Side-chain variants of an antibody Fv against a PPOX class F420-dependent oxidoreductase

The target is a PPOX class F420-dependent oxidoreductase from Actinomycetota: MAIYENQYVSITTYTKDGSEKNCPIWIVGLDNKELGFTTDSTSWKVRRISHTPRVELRPCDSRGNVVEGTEVVSGFARLVSGHEFQTVHDAVKAKYGFQFSLIVFLGGIKNFFRKVSSSSCGVIITVD

The starting Fv, numbered sequentially along each chain: VH: QVQLVQSGAEVKKPGASVKVSCKASGYFFTSSDINWVRQAPRQGLEWMGMIAMIGRYRRYAQKFKDRVTMTRDTSTSTVYMELSSLRSEDTAVYYCARRRIDDLGYIIIDYWGQGTLVTVSS VL: DIVMTQTPLSLSVTPGQPASISCRSSESFDGRPGNSVLYWYLHKPGQPPQLLIYLVSNRASGVPDRFSGSGSGTDFTLKISRVEAEDVGVYYCMQSSTTPLTFGGGTKVEIK

Backbone model:
Amino acid sequence: MAIYENQYVSITTYTKDGSEKNCPIWIVGLDNKELGFTTDSTSWKVRRISHTPRVELRPCDSRGNVVEGTEVVSGFARLVSGHEFQTVHDAVKAKYGFQFSLIVFLGGIKNFFRKVSSSSCGVIITVD
Amino acid sequence: QVQLVQSGAEVKKPGASVKVSCKASGYFFTSSDINWVRQAPRQGLEWMGMIAMIGRYRRYAQKFKDRVTMTRDTSTSTVYMELSSLRSEDTAVYYCARRRIDDLGYIIIDYWGQGTLVTVSS
Amino acid sequence: DIVMTQTPLSLSVTPGQPASISCRSSESFDGRPGNSVLYWYLHKPGQPPQLLIYLVSNRASGVPDRFSGSGSGTDFTLKISRVEAEDVGVYYCMQSSTTPLTFGGGTKVEIK
């Protein structure tokens, strides 16, 4: 079972001092054996990827509890915008459909009340 | 200025082990991998394996899988390659080389250490 | 394993003349244009290997513009428009699409 066939994966990113940080993400497969996800451009994982592009992935449940006995998928991540972001975004929308639409709707309500000008970025992972 | 500085030349007898070090400096060391490549006398370059400076990524060439171990010490930005059960055909210059992702998303192997001569003789 | 085949095995060049080195892979690397993971190195006597070209055609920092790389699919070429004395050494192509990473057999370039 390819890693991108899982509903959730835990992504490991690293702080400058080498501490690992894990969180669940929605993952998609892209052309040429790349993986993608979208995230808030101001998130801590984006900052960590900017200085330490090595990431690791494992299947997990929606709470981030990793599936025991699964192998780690490792790669280099890079932040993307413009057309590459749109490619990742469209793939996420296609895979997660209703869940994606619901989060966008609730995010719109949240942004309205908070006056948040958030931006998304894409992340593309080149698997080893 | 990126540097990879390797430990000095070694002479070993058949059946022994050798451990070669590669100290990285001049960049954020956890952003990359280290590859090990060797060249025997009058031979071409032969990849032995690679290890990430952070995380779990390791790969060894099948030819060496049972005899090679690559480890790292992140506090000193140093990678080690240990080759056991040495034979005369393991006489070679051993190089470490940096693998990273560039700003455009391309994988690049750009800087090499000075090489470590390991001589295996009876 | 992907086999990388270089030709010629050696090359004797009059200074100022062009040189061309061919590298052929046993498999095509990927389906995306420009995503080939093909490299050229120069190994001068007494020095570590030096990266010349990465990803088929990109010159590494500090490499003179007389060096150029090209190719696609399984066929790749390194060209030196005017060979200089400092260009002497053994040239290797390398692929990093699939482990194990593999090198061509090398092309020794000498000055006549």
């Amino acid at each position: 079972m390819a890693i991108y066939e899982n509903q959730y994966v835990s992504i490991t990113t690293y702080t400058k001092d080498g501490s690992e940080k894990n969180c669940p993400i929605w993952i998609v497969g892209l052309d040429n054996k790349e993986l993608g996800f979208t995230t808030d451009s101001t998130s801590w994982k984006v900052r960590r990827i900017s200085h330490t592009p090595r990431v690791e992935l494992r299947p997990c449940d929606s709470r981030g509890n990793v599936v025991e006995g699964t192998e780690v998928v490792s790669g280099f991540a890079r932040l993307v915008s413009g057309h590459e972001f749109q490619t990742v975004h469209d793939a996420v929308k296609a895979k997660y459909g209703f869940q994606f639409s619901l989060i966008v709707f609730l995010g719109g309500i949240k942004n309205f009340f908070r006056k948040v000008s958030s931006s998304s970025c894409g992340v593309i992972i080149t698997v080893d | 200025q990126v540097q990879l500085v390797q430990s000095g030349a070694e002479v070993k007898k058949p059946g022994a082990s050798v451990k070669v070090s590669c100290k990285a400096s001049g960049y954020f060391f956890t952003s990359s991998d280290i590859n090990w490549v060797r060249q025997a006398p009058r031979q071409g370059l032969e990849w032995m394996g690679m290890i990430a400076m952070i995380g779990r990524y390791r790969r060894y060439a099948q030819k060496f899988k049972d005899r090679v171990t690559m480890t790292r010490d992140t506090s000193t930005s140093t990678v080690y390659m240990e080759l056991s059960s040495l034979r005369s055909e393991d006489t070679a210059v051993y190089y470490c080389a940096r693998r990273r992702i560039d700003d455009l998303g391309y994988i690049i192997i750009d800087y090499w250490g000075q090489g470590t001569l390991v001589t295996v003789s009876s | 394993d992907i086999v990388m085949t270089q030709t010629p095995l050696s090359l004797s060049v009059t200074p100022g003349q062009p040189a061309s080195i061919s590298c052929r892979s046993s498999e095509s690397f990927d389906g995306r244009p420009g995503n080939s993971v093909l490299y050229w190195y120069l190994h001068k006597p007494g020095q570590p290997p030096q990266l010349l070209i990465y990803l088929v055609s990109n010159r590494a920092s500090g490499v003179p513009d007389r060096f150029s790389g090209s190719g696609s699919g399984t066929d790749f070429t390194l060209k030196i428009s005017r060979v200089e004395a400092e260009d002497v050494g053994v040239y290797y192509c390398m692929q990093s699409s699939t482990t194990p990473l593999t090198f061509g057999g090398g092309t020794k370039v000498e000055i006549k």

All structures and outcomes here are computed predictions, and none has been tested by experiment.

The first design makes the heavy-chain swap R99→N, and predicted affinity is far lower. In the parent, here the starting Fv, this CDR-H3 arginine forms a salt bridge with target D128, despite lying near the like-charged target R54. With asparagine, no reliable binding pose emerges. A short, neutral amide probably cannot replace the ion pair, and the arginine stays.

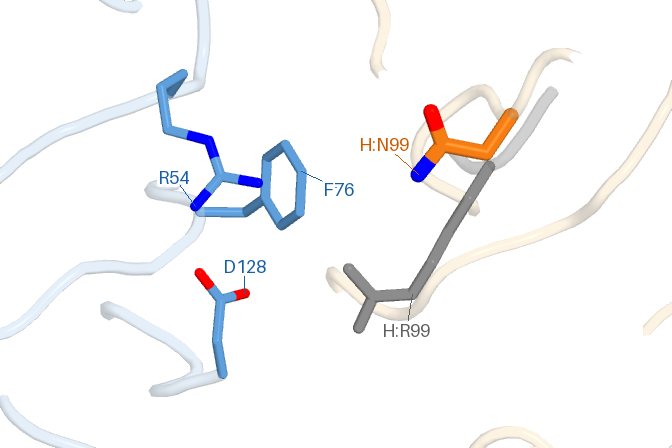
Heavy-chain R99→N beside target R54, F76 and D128, with the old side chain gray, the new one orange and target residues blue. Only one of the repeated predictions is pictured each time, with dashes for its possible hydrogen bonds; the text follows the consensus of the predictions, so the two can differ.

The heavy-chain pair T30→L/I54→V is predicted to strengthen binding. In CDR-H1, threonine only grazes target T52, while leucine also brushes the target stretch from T15 to G18. In CDR-H2, the smaller valine keeps isoleucine's packing against target Y14 and R54 but trades G18 for T52. A salt bridge from light-chain R32 to target E34 is lost. Better nonpolar fit may outweigh that loss, though neither swap can be credited alone. This design becomes the parent.

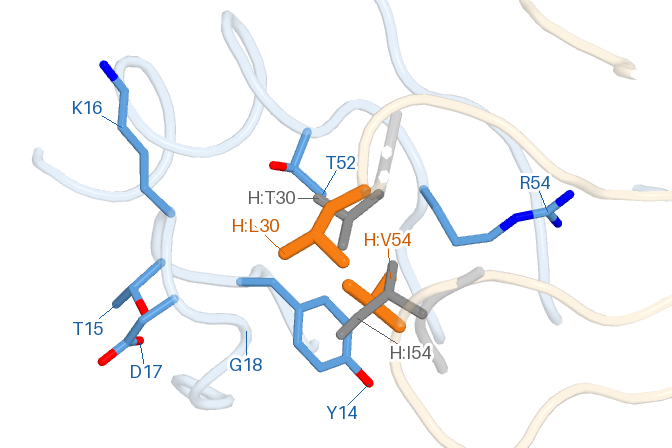
Heavy-chain T30→L/I54→V with target Y14 through G18, T52 and R54.

Heavy-chain G55→M/I101→Y is strongly disfavored by the calculation. In the parent, G55 of CDR-H2 lightly touches target Y14 and E56, and I101 of CDR-H3 rests against target P53 and F76. The variant cannot be placed on the target with confidence. Both swaps add bulk, so crowding at either site could be responsible.

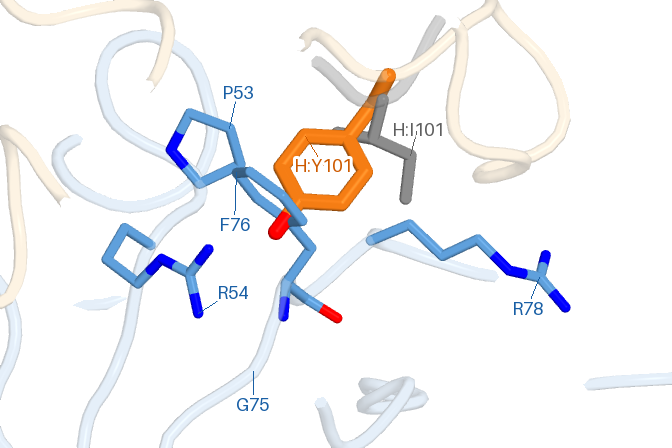
Heavy-chain I101→Y, laid onto the parent's pose, with target P53, R54, F76 and R78.

With heavy-chain Y57→T, predicted affinity is essentially unchanged. The CDR-H2 tyrosine lies against target S74 and D128. Threonine gives up D128 but stays against S74 and hydrogen-bonds to it, while light-chain S97 gains a backbone hydrogen bond with target K33. The polar gains may offset the lost ring surface. The parent keeps its tyrosine.

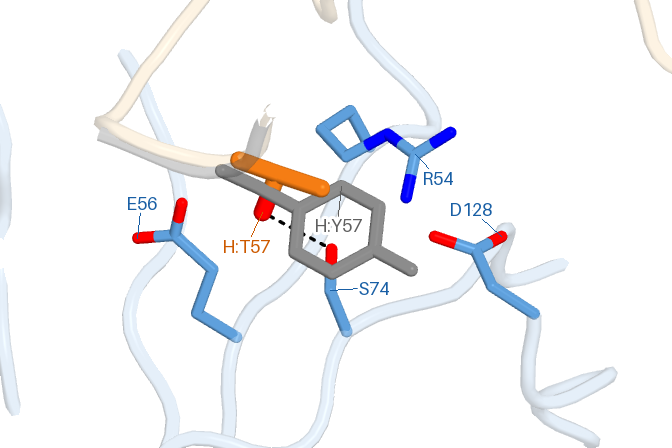
Heavy-chain Y57→T with target R54, E56, S74 and D128.

The calculation is similarly indifferent to heavy-chain I101→F. Phenylalanine retains isoleucine's contacts with target P53 and F76 and extends along the strand to A77 and R78. An aromatic ring evidently fits here, but its wider reach brings no clear advantage, and it is not adopted.

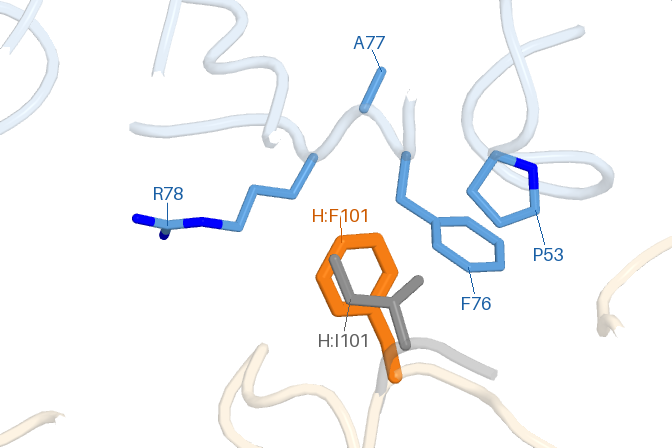
Heavy-chain I101→F with target P53, F76, A77 and R78.

Heavy-chain G55→Y is predicted to weaken binding sharply. Glycine's glancing approach to target Y14 and E56 gives way to a complex with no dependable pose. Because this swap stands alone, it shows that position 55 is itself sensitive. There may be no room for a side chain, or the loop may need a backbone conformation that glycine adopts most easily.

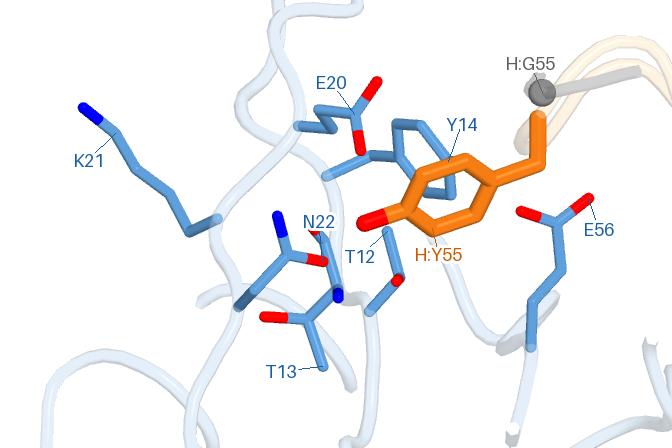
Heavy-chain G55→Y, laid onto the parent's pose, near target Y14, E20, N22 and E56.

Predicted affinity is lower for heavy-chain R100→F. Neither residue at this CDR-H3 position holds a lasting contact with the target, so the contacts do not explain the drop. An indirect effect on loop shape or charge is possible. Arginine is retained.

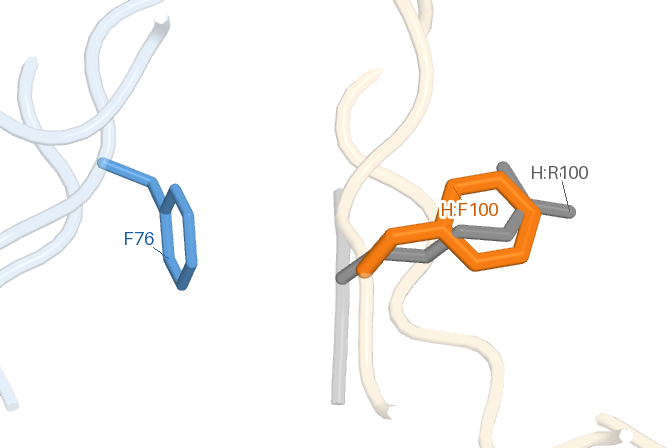
Heavy-chain R100→F with target F76.

The next design, heavy-chain S31→D/G55→S, is heavily disfavored by the calculation. The parent's S31, in CDR-H1, skims target H51, P53 and F76, and the variant yields no trustworthy pose for comparison. Loss of the glycine is again a plausible cause, although placing a carboxylate beside a largely nonpolar patch could also be costly. The two effects cannot be separated.

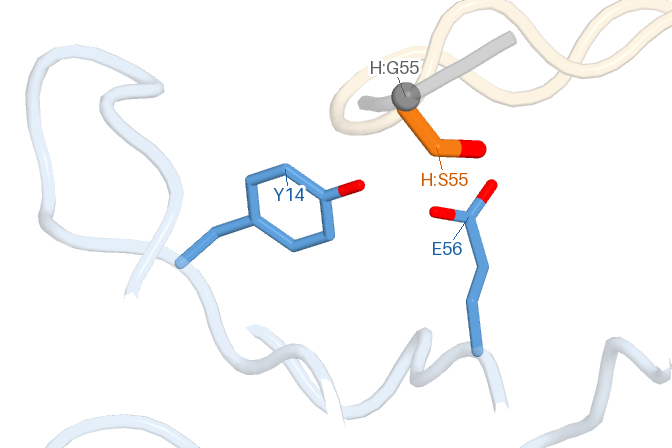
Heavy-chain G55→S, laid onto the parent's pose, with target Y14 and E56.

Heavy-chain Y57→W leaves predicted affinity about level. Tryptophan covers target S74 and D128, as tyrosine does, and also reaches target R54. Since both threonine and a larger ring are tolerated, size seems to matter little here. The parent is unchanged.

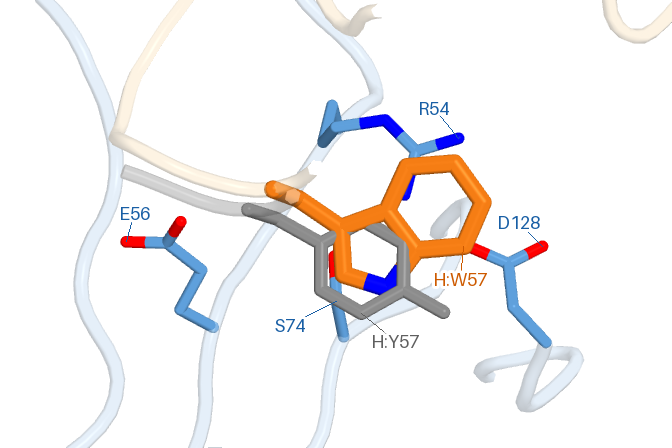
Heavy-chain Y57→W with target R54, E56, S74 and D128.

Heavy-chain I107→H is neither favored nor disfavored by the calculation. Both residues lean on target F76 from CDR-H3, suggesting that an imidazole ring can supply this contact about as well as an aliphatic chain. Isoleucine stays.

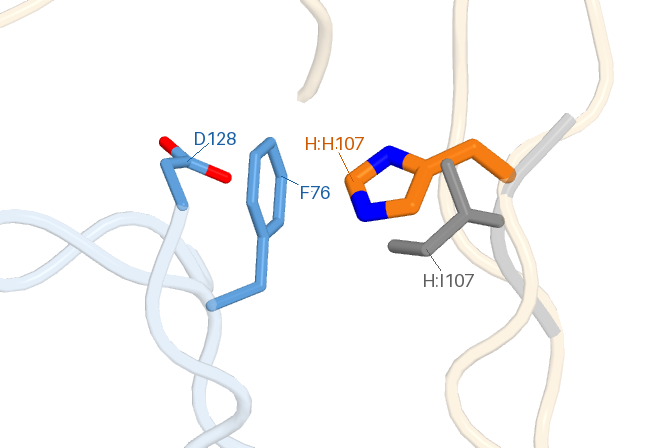
Heavy-chain I107→H with target F76 and D128.

For heavy-chain I101→L, predicted affinity is higher. Leucine meets the same target residues as isoleucine, P53 and F76. Elsewhere, heavy-chain I107 now reaches target T126, and light-chain S97 makes a backbone hydrogen bond with target K33. Moving the side-chain branch one carbon outward may let the Fv settle more snugly. The hydrogen bond alone is a doubtful explanation, since it also appears with heavy-chain Y57→T without a net gain. The leucine is carried forward.

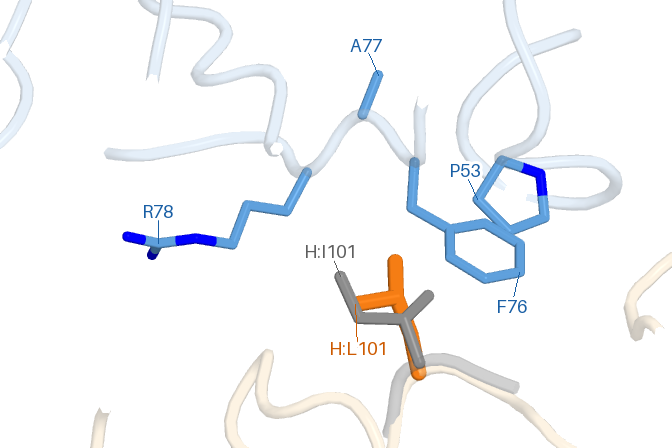
Heavy-chain I101→L with target P53, F76, A77 and R78.

Combining heavy-chain V54→A/R99→S is predicted to weaken binding greatly. Alanine keeps target Y14 and R54 but loses T52, and serine forfeits the salt bridge to target D128 with no stable contact in its place. The contacts just gained with target T126 and K33 disappear, although light-chain R32 pairs with target E34 again. The earlier asparagine result points to the missing arginine as the likely main cause, but alanine may contribute.

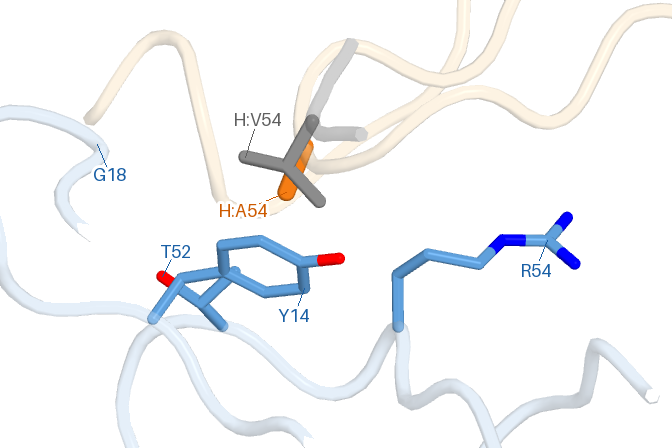
Heavy-chain V54→A with target Y14, G18, T52 and R54.

Light-chain V37→N is favored by the calculation. This CDR-L1 position makes no persistent contact with the target as either valine or asparagine, so direct contacts offer no explanation. The polar amide might influence how the neighboring loops sit. The swap joins the parent.

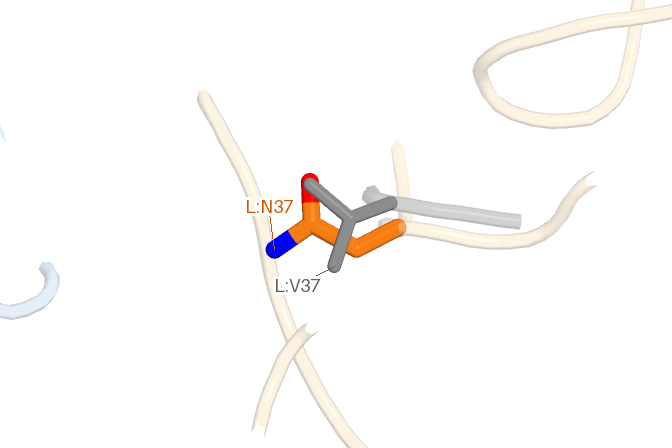
Light-chain V37→N, with no target residue near enough to draw.

Heavy-chain G105→F/light-chain S97→Y gives a much lower predicted affinity. In CDR-H3, glycine's faint contact with target R78 is replaced by phenylalanine packing against target T126. In CDR-L3, tyrosine loses serine's backbone hydrogen bond with target K33 and finds no regular partner. Light-chain G31 also loses its backbone hydrogen bond with target N32, and light-chain R32 its packing against target R78. Meanwhile, heavy-chain G55 and R56 gain backbone hydrogen bonds with target Y14 and E56, respectively, and R56 forms a salt bridge with E56. The Fv may be tipping toward CDR-H2 at the light chain's expense, and either swap could cause this. Neither is kept.

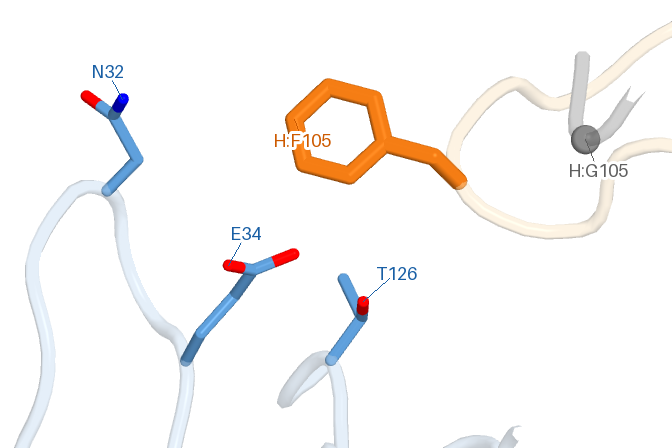
Heavy-chain G105→F, with the parent laid onto the new pose, beside target N32, E34 and T126.

Heavy-chain L101→M makes little difference to predicted affinity. Methionine keeps target P53 and F76 and adds A77 and R78, while heavy-chain R99 ceases to lie against target F76. As with phenylalanine, longer reach brings no net benefit, and leucine remains.

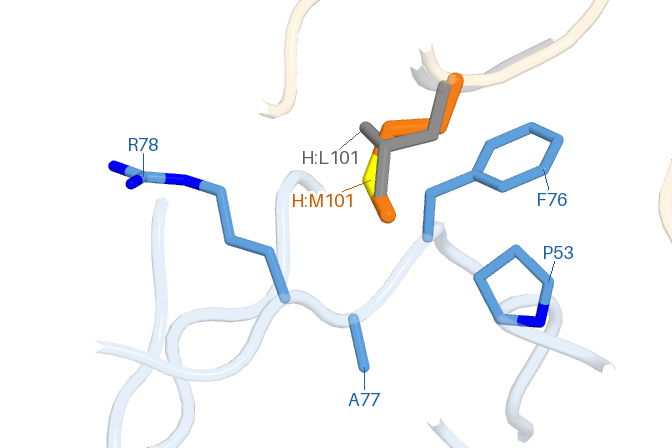
Heavy-chain L101→M with target P53, F76, A77 and R78.

The best design of the series carries heavy-chain T30→L/I54→V/I101→L and light-chain V37→N. Its interface is modelled with confidence, and its predicted affinity is far higher than that of the starting Fv.

Its sequence is: VH: QVQLVQSGAEVKKPGASVKVSCKASGYFFLSSDINWVRQAPRQGLEWMGMIAMVGRYRRYAQKFKDRVTMTRDTSTSTVYMELSSLRSEDTAVYYCARRRLDDLGYIIIDYWGQGTLVTVSS VL: DIVMTQTPLSLSVTPGQPASISCRSSESFDGRPGNSNLYWYLHKPGQPPQLLIYLVSNRASGVPDRFSGSGSGTDFTLKISRVEAEDVGVYYCMQSSTTPLTFGGGTKVEIK

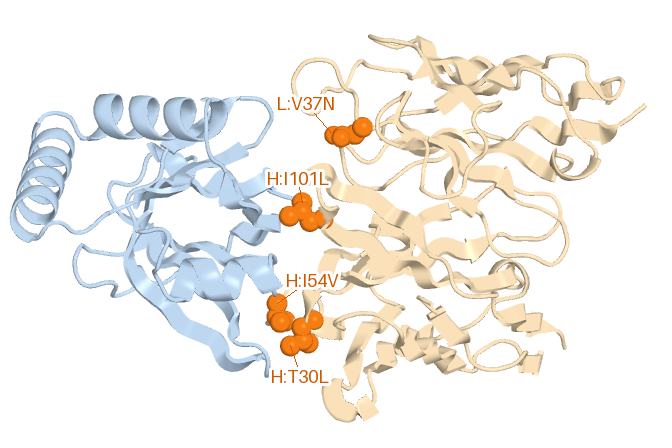
The whole final complex, with the target pale blue, the Fv pale orange and the side chains that differ from the start as orange spheres.

Against this target, the predictions favor nonpolar packing around P53 and F76, flanked by complementary charges. Heavy-chain L101 covers that patch and is preferred to isoleucine, while phenylalanine and methionine reach farther without improving on their parents. Heavy-chain position 107 adds contact with target F76 as either isoleucine or histidine. Heavy-chain R99 pairs with target D128, and heavy-chain D33, which is never varied, pairs with target R54.

Around target Y14 and T52, the calculation prefers heavy-chain L30 and V54 as a pair, with the unvaried heavy-chain F28 against target K16 and H51. Heavy-chain position 57 accepts either an aromatic ring or threonine. The favored pose also keeps light-chain G31 and S97 in backbone hydrogen bonds with target N32 and K33, and light-chain R32 against target R78.

The predictions argue against replacing heavy-chain G55, exchanging heavy-chain R99 for a short neutral residue, or placing large aromatics at heavy-chain 105 and light-chain 97 together. They also favor heavy-chain R100 over phenylalanine and light-chain N37 over valine, so loop residues deserve attention even where they make no lasting contact with the target.